# Nanobody mutations at the interface with AsnC

The target is the regulatory protein AsnC from Micrococcales.

Target sequence: MTDYDLTDQRLLTALDDHPRRPVALLAERLAMARGTVQSRLARLREDGRLRLHSTRIRPGSLGYGTRAFVMASVEQNSFERSMSALVDLPEVIECVAVSGAEDIVCQVIARDNAHLFEVTQHMMRIPGILRTSTSIVLQEYIELRMAQLLARDEPRRP

Starting nanobody, numbered sequentially along the chain: QVQLQESGGGLVQAGGSLRLSCAASGRTDRINTMGWYRQAPGKERELVATISSSGSTYYADSVRGRFTIARDNAKNTVYLQMNSLNPEDTAVYYCNAVLSLGGVFDQEQYWGQGTQVTVSS

Computed backbone of the complex, before any changes:
Amino acid sequence: MTDYDLTDQRLLTALDDHPRRPVALLAERLAMARGTVQSRLARLREDGRLRLHSTRIRPGSLGYGTRAFVMASVEQNSFERSMSALVDLPEVIECVAVSGAEDIVCQVIARDNAHLFEVTQHMMRIPGILRTSTSIVLQEYIELRMAQLLARDEPRRP
Amino acid sequence: QVQLQESGGGLVQAGGSLRLSCAASGRTDRINTMGWYRQAPGKERELVATISSSGSTYYADSVRGRFTIARDNAKNTVYLQMNSLNPEDTAVYYCNAVLSLGGVFDQEQYWGQGTQVTVSS
Repeated sequence: MTDYDLTDQRLLTALDDHPRRPVALLAERLAMARGTVQSRLARLREDGRLRLHSTRIRPGSLGYGTRAFVMASVEQNSFERSMSALVDLPEVIECVAVSGAEDIVCQVIARDNAHLFEVTQHMMRIPGILRTSTSIVLQEYIELRMAQLLARDEPRRP
Repeated sequence: QVQLQESGGGLVQAGGSLRLSCAASGRTDRINTMGWYRQAPGKERELVATISSSGSTYYADSVRGRFTIARDNAKNTVYLQMNSLNPEDTAVYYCNAVLSLGGVFDQEQYWGQGTQVTVSS
């Protein structure tokens, strides 16, 4: 299921607590050689198990105060072309295929509602996107988080 | 739901003109924006021009100054006057309508079957 061991868990938890901690201090705190800390961090990043640093940016700090989920029906004959066109819209920060009545859900950020409307108009200009439905985020109750899973005592069971 | 029927395509010599028409039927009361797209062989479908119910227009850079979009709301018909045609304008031209579904951001689009425009040199 996961390749995270106890050392990885301790390292990631220490970085959450003190994100600016130098490798030398991390190594001292964890009773590890500096080279081991460096190689563990490099492996986590190289294996793609950690997201890129830029994905930690809060959109509001870039002036994007509005967030929405845009659901869309997509013509299957042009699905790949439609996805490629969505990549060209920088305000689309995530797009996933979903089960159910719609085909995809995009997470979209915008400066305000007027800008969000412009983004949805750009999405509608993509010929393969047949229909959109938008839900604006009003309140974030739980932020993206993973740390609560790193500190568990027992292995996960099906 | 809306049905769109294009007409007016054909063969024309470079420098000539054509006028495309697209008539909408069905739930036309919900149409917010109408427009034209085109698809040349081997290329992706691209926007040519749009017009809103209030008459606001948009044109792609490649056609600005040569093409004029107009709308007759009483007939639920959109027109594309194409002047100074060149061979690069050769494509299948598709009528498009964007309908409002009730929510501010909830929209659905419909397409016509397309009409061929061929510009000979």

All structures and binding changes here come from a model judging predicted interfaces, and none is measured.

## The CDR loops

Round 1 is G103->S + Q109->R, both in CDR3, and our model suggests that it greatly enhances recognition of the target. The starting nanobody has no reliable docked position, but this one does. R109 hydrogen-bonds to the backbone of target M124, I126 and I129, rests against M124 and L130, and pairs its own backbone with L130. A target helix ends here, and its exposed carbonyls should suit a long, positive side chain. S103 makes no lasting contact, so R109 is the likelier cause, though it is not tested alone. The pair becomes the working design.

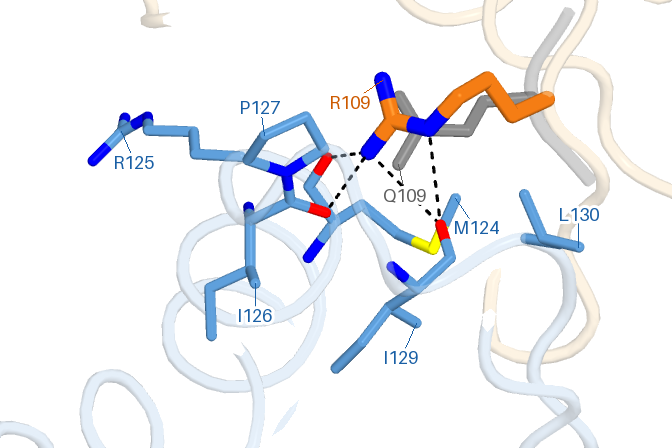
Q109->R near target M124, I126, I129 and L130, with the old side chain gray, the new one orange and target residues blue. In every panel, a dashed line is a polar contact in that particular model; the text goes by what most predictions agree on, which may be fewer bonds.

Round 2 tries T50->R + V98->I, and predicted binding goes down. In CDR2, T50 only grazes target R125, whereas R50 brings a like charge close to it, probably causing repulsion. I98 in CDR3 meets target M124 as valine did. The binder also loses Y58's contact with target R125 and Q107's hydrogen bond to target T120. Neither mutation is kept.

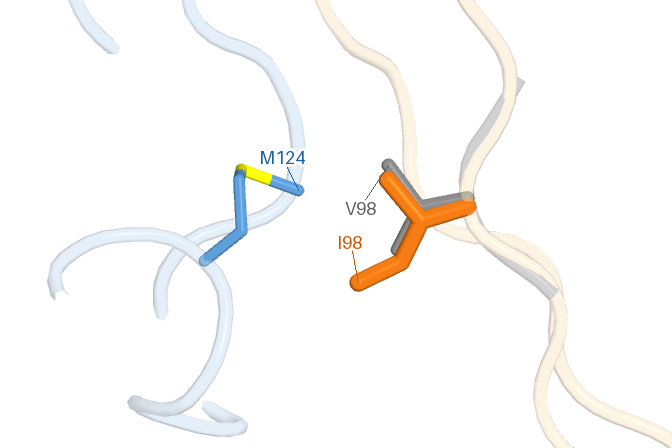
V98->I beside target M124.

In round 3, scoring N32->S + V104->I + F105->N suggests poorer binding. The binder's F105 lies against target L116, F117, T134 and I136, a largely hydrophobic patch spanning helix and strand. The small, polar N105 keeps only T134, which likely explains the decline. I104 still touches target F117, while S32 in CDR1 gives up a faint contact there. The working design stands.

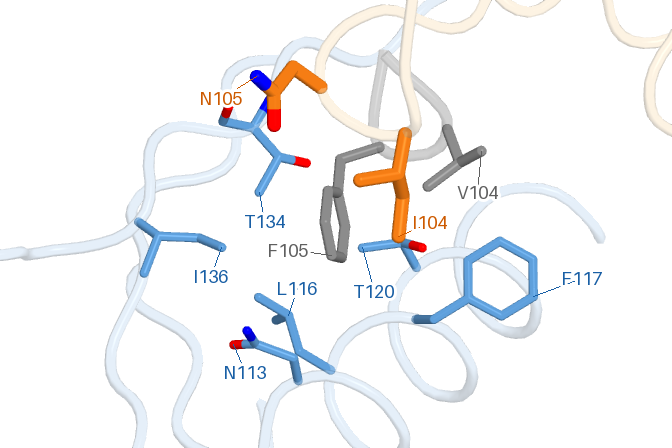
F105->N and V104->I near target L116, F117, T134 and I136.

Round 4, Y58->N + R109->K, is predicted to leave binding about the same. K109 preserves arginine's contacts and adds a hydrogen bond to the backbone of target P127, although the binder's W111 slips off that proline. N58 in CDR2 still touches target R125. Lysine seems a workable substitute here, but with no gain the pair is dropped.

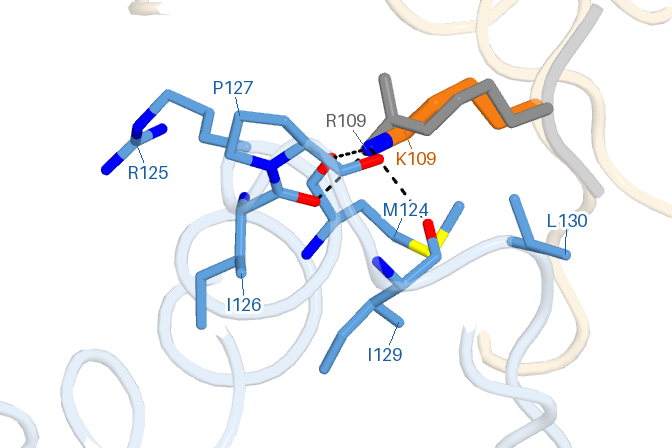
R109->K near target M124, I126, P127, I129 and L130.

For round 5, our model suggests that T50->W + V104->L + F105->H hinders recognition. W50 gains contact with target R125, but L104 hardly reaches target F117, and H105 loses target I136. The smaller, more polar histidine ring probably covers the hydrophobic patch less well. All three are discarded.

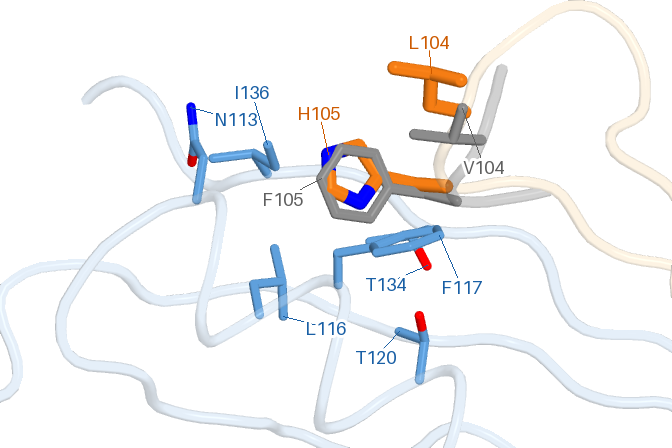
F105->H and V104->L near target L116, F117, T134 and I136.

## The far end of CDR3

Round 6 brings T33->S + R109->Q, and the predicted direction is sharply downward. Q109 keeps the hydrogen bonds to the target backbone but loses side-chain contact with target L130, and the binder's E108 loses its salt bridge to target R131. S33 in CDR1 gives up only a glancing contact with target Q121. Hydrogen bonds alone appear insufficient at 109, where charge and reach may also matter. The working design is unchanged.

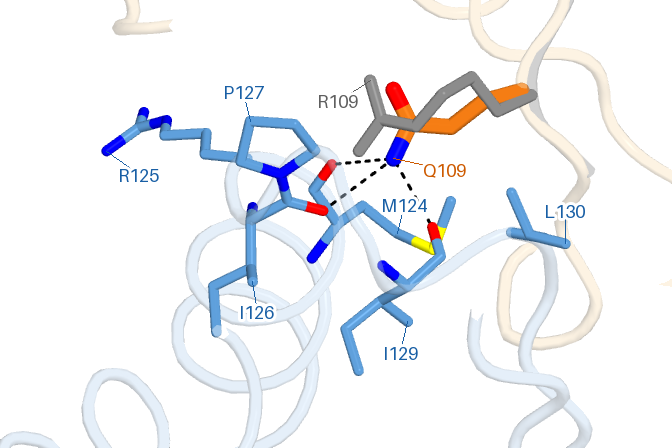
R109->Q near target M124, I126, I129 and L130.

Scoring round 7, E108->D + R109->T, suggests much poorer binding. The model can no longer place the nanobody reliably. Both side chains get shorter, plausibly compromising E108's salt bridge to target R131 and R109's reach to the helix end. Their effects cannot be separated, and both are dropped.

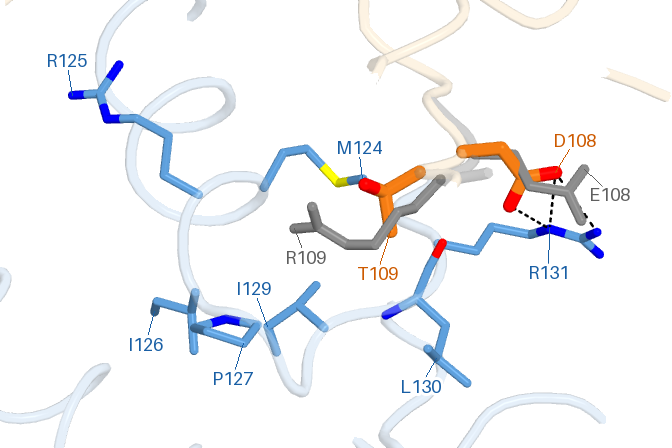
R109->T and E108->D with target M124, I126, L130 and R131.

In round 8, V104->E + R109->Q is expected to weaken binding greatly. Q109 again loses its packing against target L130, and the charged E104 only brushes target F117, a poor partner for a carboxylate. The binder's Y58, V98 and Q107 lose contacts too. A second large drop with Q109 strengthens the case for a positive residue there, so R109 stays, as does V104.

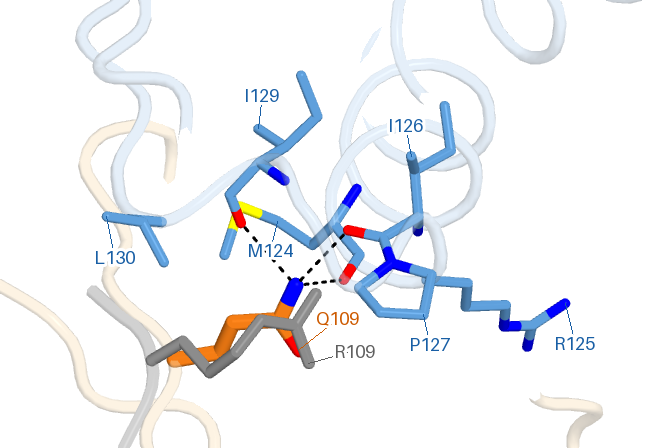
R109->Q beside target M124, I126, I129 and L130.

## The target's helix and neighboring strand

Our model suggests that round 9, V98->L + Q107->F, enhances recognition. Q107 hydrogen-bonded to target T120 and touched M124. F107 gives up that bond but lies against target M124, I129 and T132, keeping its backbone paired with T132. Nearby, the binder's F105 gains contact with target T120, and D106 with target T132. L98 touches target M124 as valine did. The ring plausibly fills the space between helix and strand better, and both mutations join the working design.

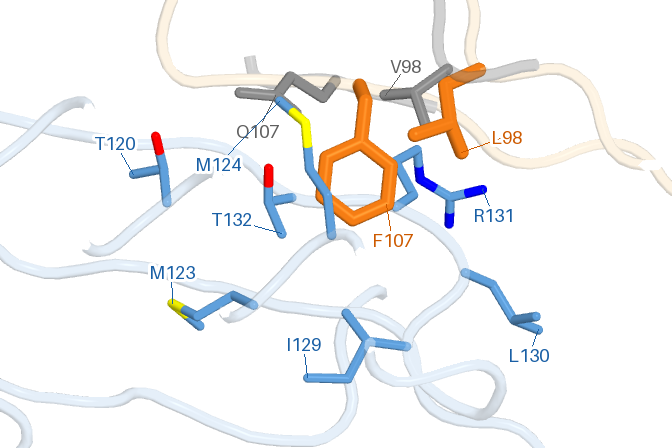
Q107->F and V98->L near target T120, M124, I129 and T132.

Round 10 is T33->S + S100->V + F107->Q, and computed binding moves downward. Binder positions 33 and 100 make no stable contact before or after. Q107 loses the ring's packing against target I129 and T132, and the contacts recently gained by F105 and D106 disappear. Since L98 is still present, this points toward the ring as the source of the previous gain. Nothing is carried forward.

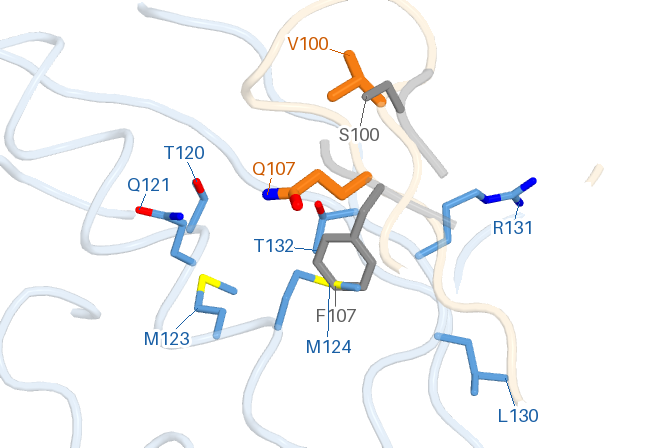
F107->Q and S100->V, with target T120, M124 and T132.

Scoring round 11, S54->D + G102->N + R109->K, suggests poorer binding. K109 retains the hydrogen bonds to the target backbone, and neither D54 in CDR2 nor N102 in CDR3 steadily touches the target. The binder's F105 and D106 lose their hold on target T120 and T132 respectively, while CDR1 gains hydrogen bonds to target Q121. Lysine was tolerated earlier, and these contacts do not clearly explain the decline. The set is dropped.

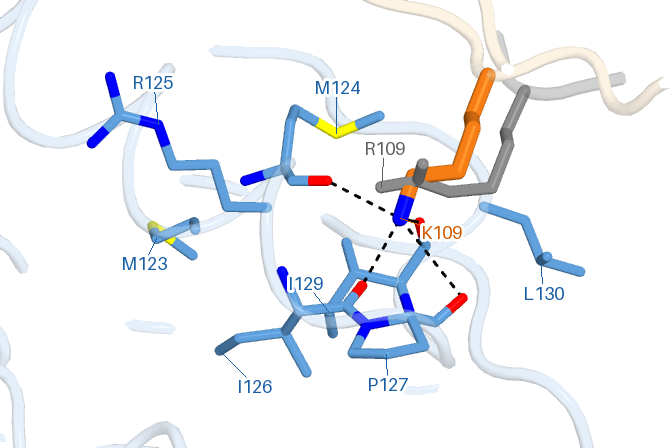
R109->K near target M124, I126, P127 and L130.

Round 12, Y58->R + F105->H + F107->Y, is predicted to weaken binding greatly. R58 puts a positive charge beside target R125, and H105 loses target T120 and I136, both echoing earlier setbacks. Y107 trades packing against target I129 and T132 for contact and a hydrogen bond with target Q121. With two likely liabilities alongside it, the tyrosine cannot be judged here. The working design stays.

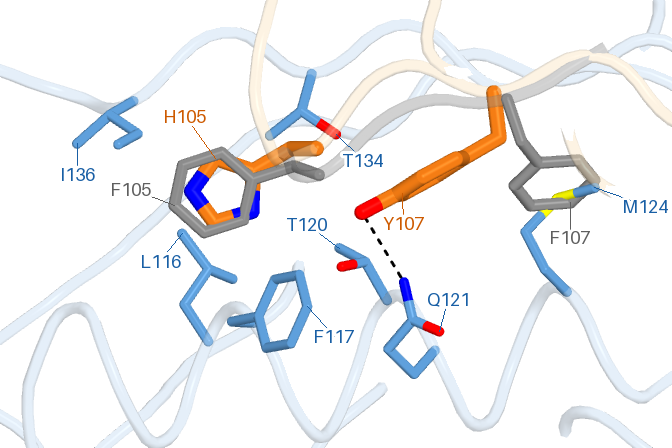
F105->H and F107->Y near target F117, T120, Q121, M124 and I136.

In round 13, our model suggests that N32->Y + V104->I + F107->Y enhances recognition. N32 had no lasting contact, but Y32 leans on target F117, which I104 touches as valine did. Y107 again hydrogen-bonds to target Q121 while keeping its ring against M124, this time with binder F105 and Y58 intact. The framework's Y37 also gains contact with target R125. Wider coverage of the helix probably helps, though no single mutation can take the credit. All three enter the working design.

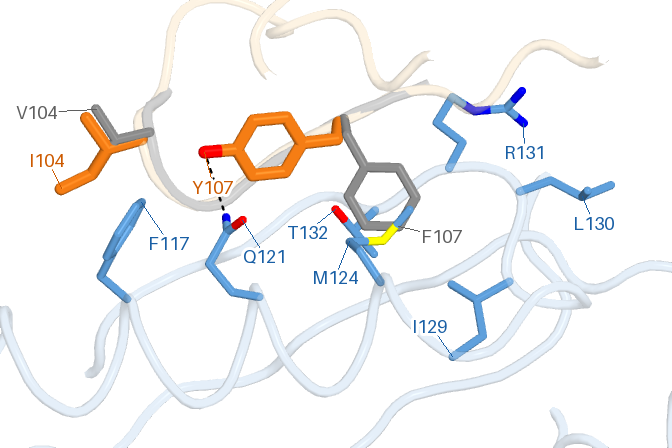
F107->Y and V104->I near target F117, Q121, M124 and T132.

## The middle of CDR3

Round 14 tries F105->I + Y107->F, and predicted binding falls steeply. I105 keeps target L116, F117 and T134 but loses N113, T120 and I136. F107 still lies along the helix but cannot hydrogen-bond to target Q121, and binder Y37 loses contacts with target M124 and R125. Phenylalanine served well at 107 before, so the likelier problem is that isoleucine, though hydrophobic, cannot span the patch. Neither is kept.

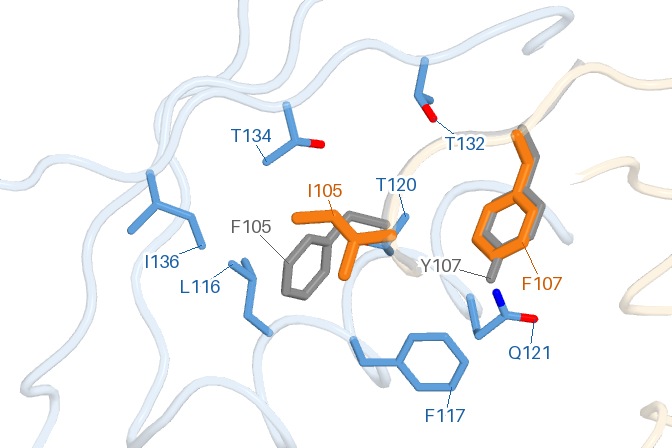
F105->I and Y107->F near target L116, F117, T120, Q121 and I136.

Scoring round 15, F105->L + Y107->E, suggests poorer binding. L105 touches only target F117 and T134. E107 keeps its backbone pairing with target T132 but loses Q121 and M124, and binder D106 loses contacts along the strand. Removing both rings probably leaves this surface underfilled, although the contacts do not explain why the drop is milder than in round 14. Both mutations are set aside.

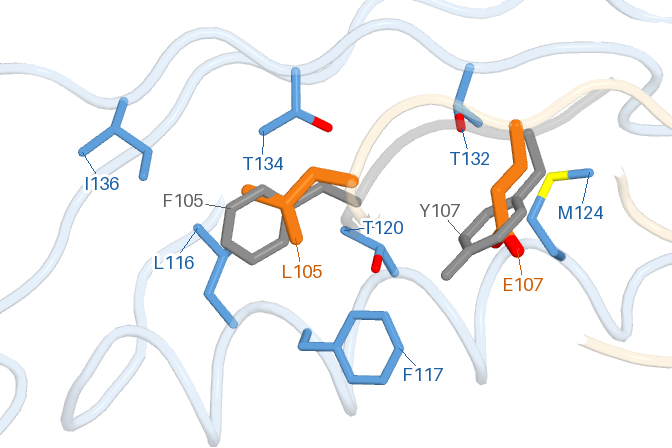
F105->L and Y107->E near target L116, F117, M124, T132 and T134.

Round 16, F105->Y + E108->Y + R109->A, is expected to weaken binding greatly. No dependable docked arrangement emerges. A109 cannot make arginine's side-chain hydrogen bonds, and Y108 cannot form the salt bridge to target R131. Those losses could be enough, so tyrosine at 105 remains an open question. The set is dropped.

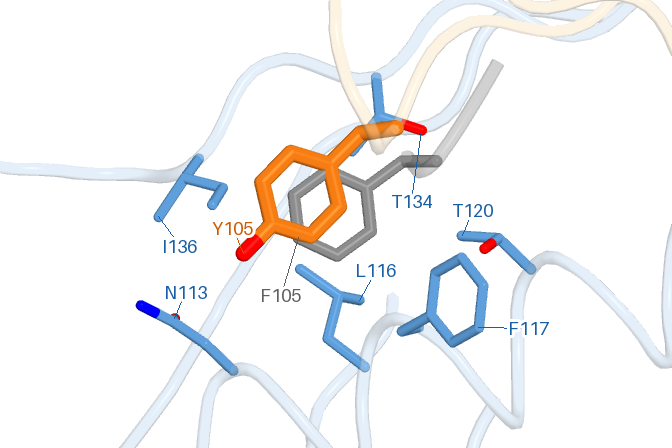
F105->Y with target L116, F117, T120, T134 and I136.

## The whole interface

The best design is the one from round 13, carrying N32->Y + V98->L + G103->S + V104->I + Q107->Y + Q109->R. It has a confidently modeled interface and is predicted to bind far better than the start.

Final sequence: QVQLQESGGGLVQAGGSLRLSCAASGRTDRIYTMGWYRQAPGKERELVATISSSGSTYYADSVRGRFTIARDNAKNTVYLQMNSLNPEDTAVYYCNALLSLGSIFDYERYWGQGTQVTVSS

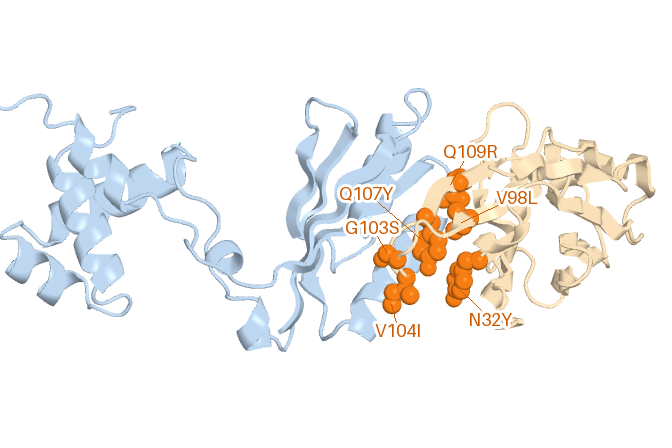
The final complex, with the target pale blue, the binder pale orange and side chains that differ from the start as orange spheres.

The predictions favor a CDR3 that runs along the target's L130–T134 strand and sets its side chains against the adjacent helix. Binder position 109 prefers a long, positive residue at the helix end: arginine, or possibly lysine. Position 105 prefers phenylalanine across target L116, F117, T120 and I136. Position 107 prefers an aromatic ring against target M124, with tyrosine adding a hydrogen bond to Q121.

In support, the favored design has E108 paired with target R131, D106 along the strand, L98 on target M124, and Y32 and I104 on target F117. The predictions argue against short or neutral residues at 109, smaller or more polar ones at 105, and arginine at 50 or 58 beside target R125. Because every round combines mutations, each of these preferences is an inference.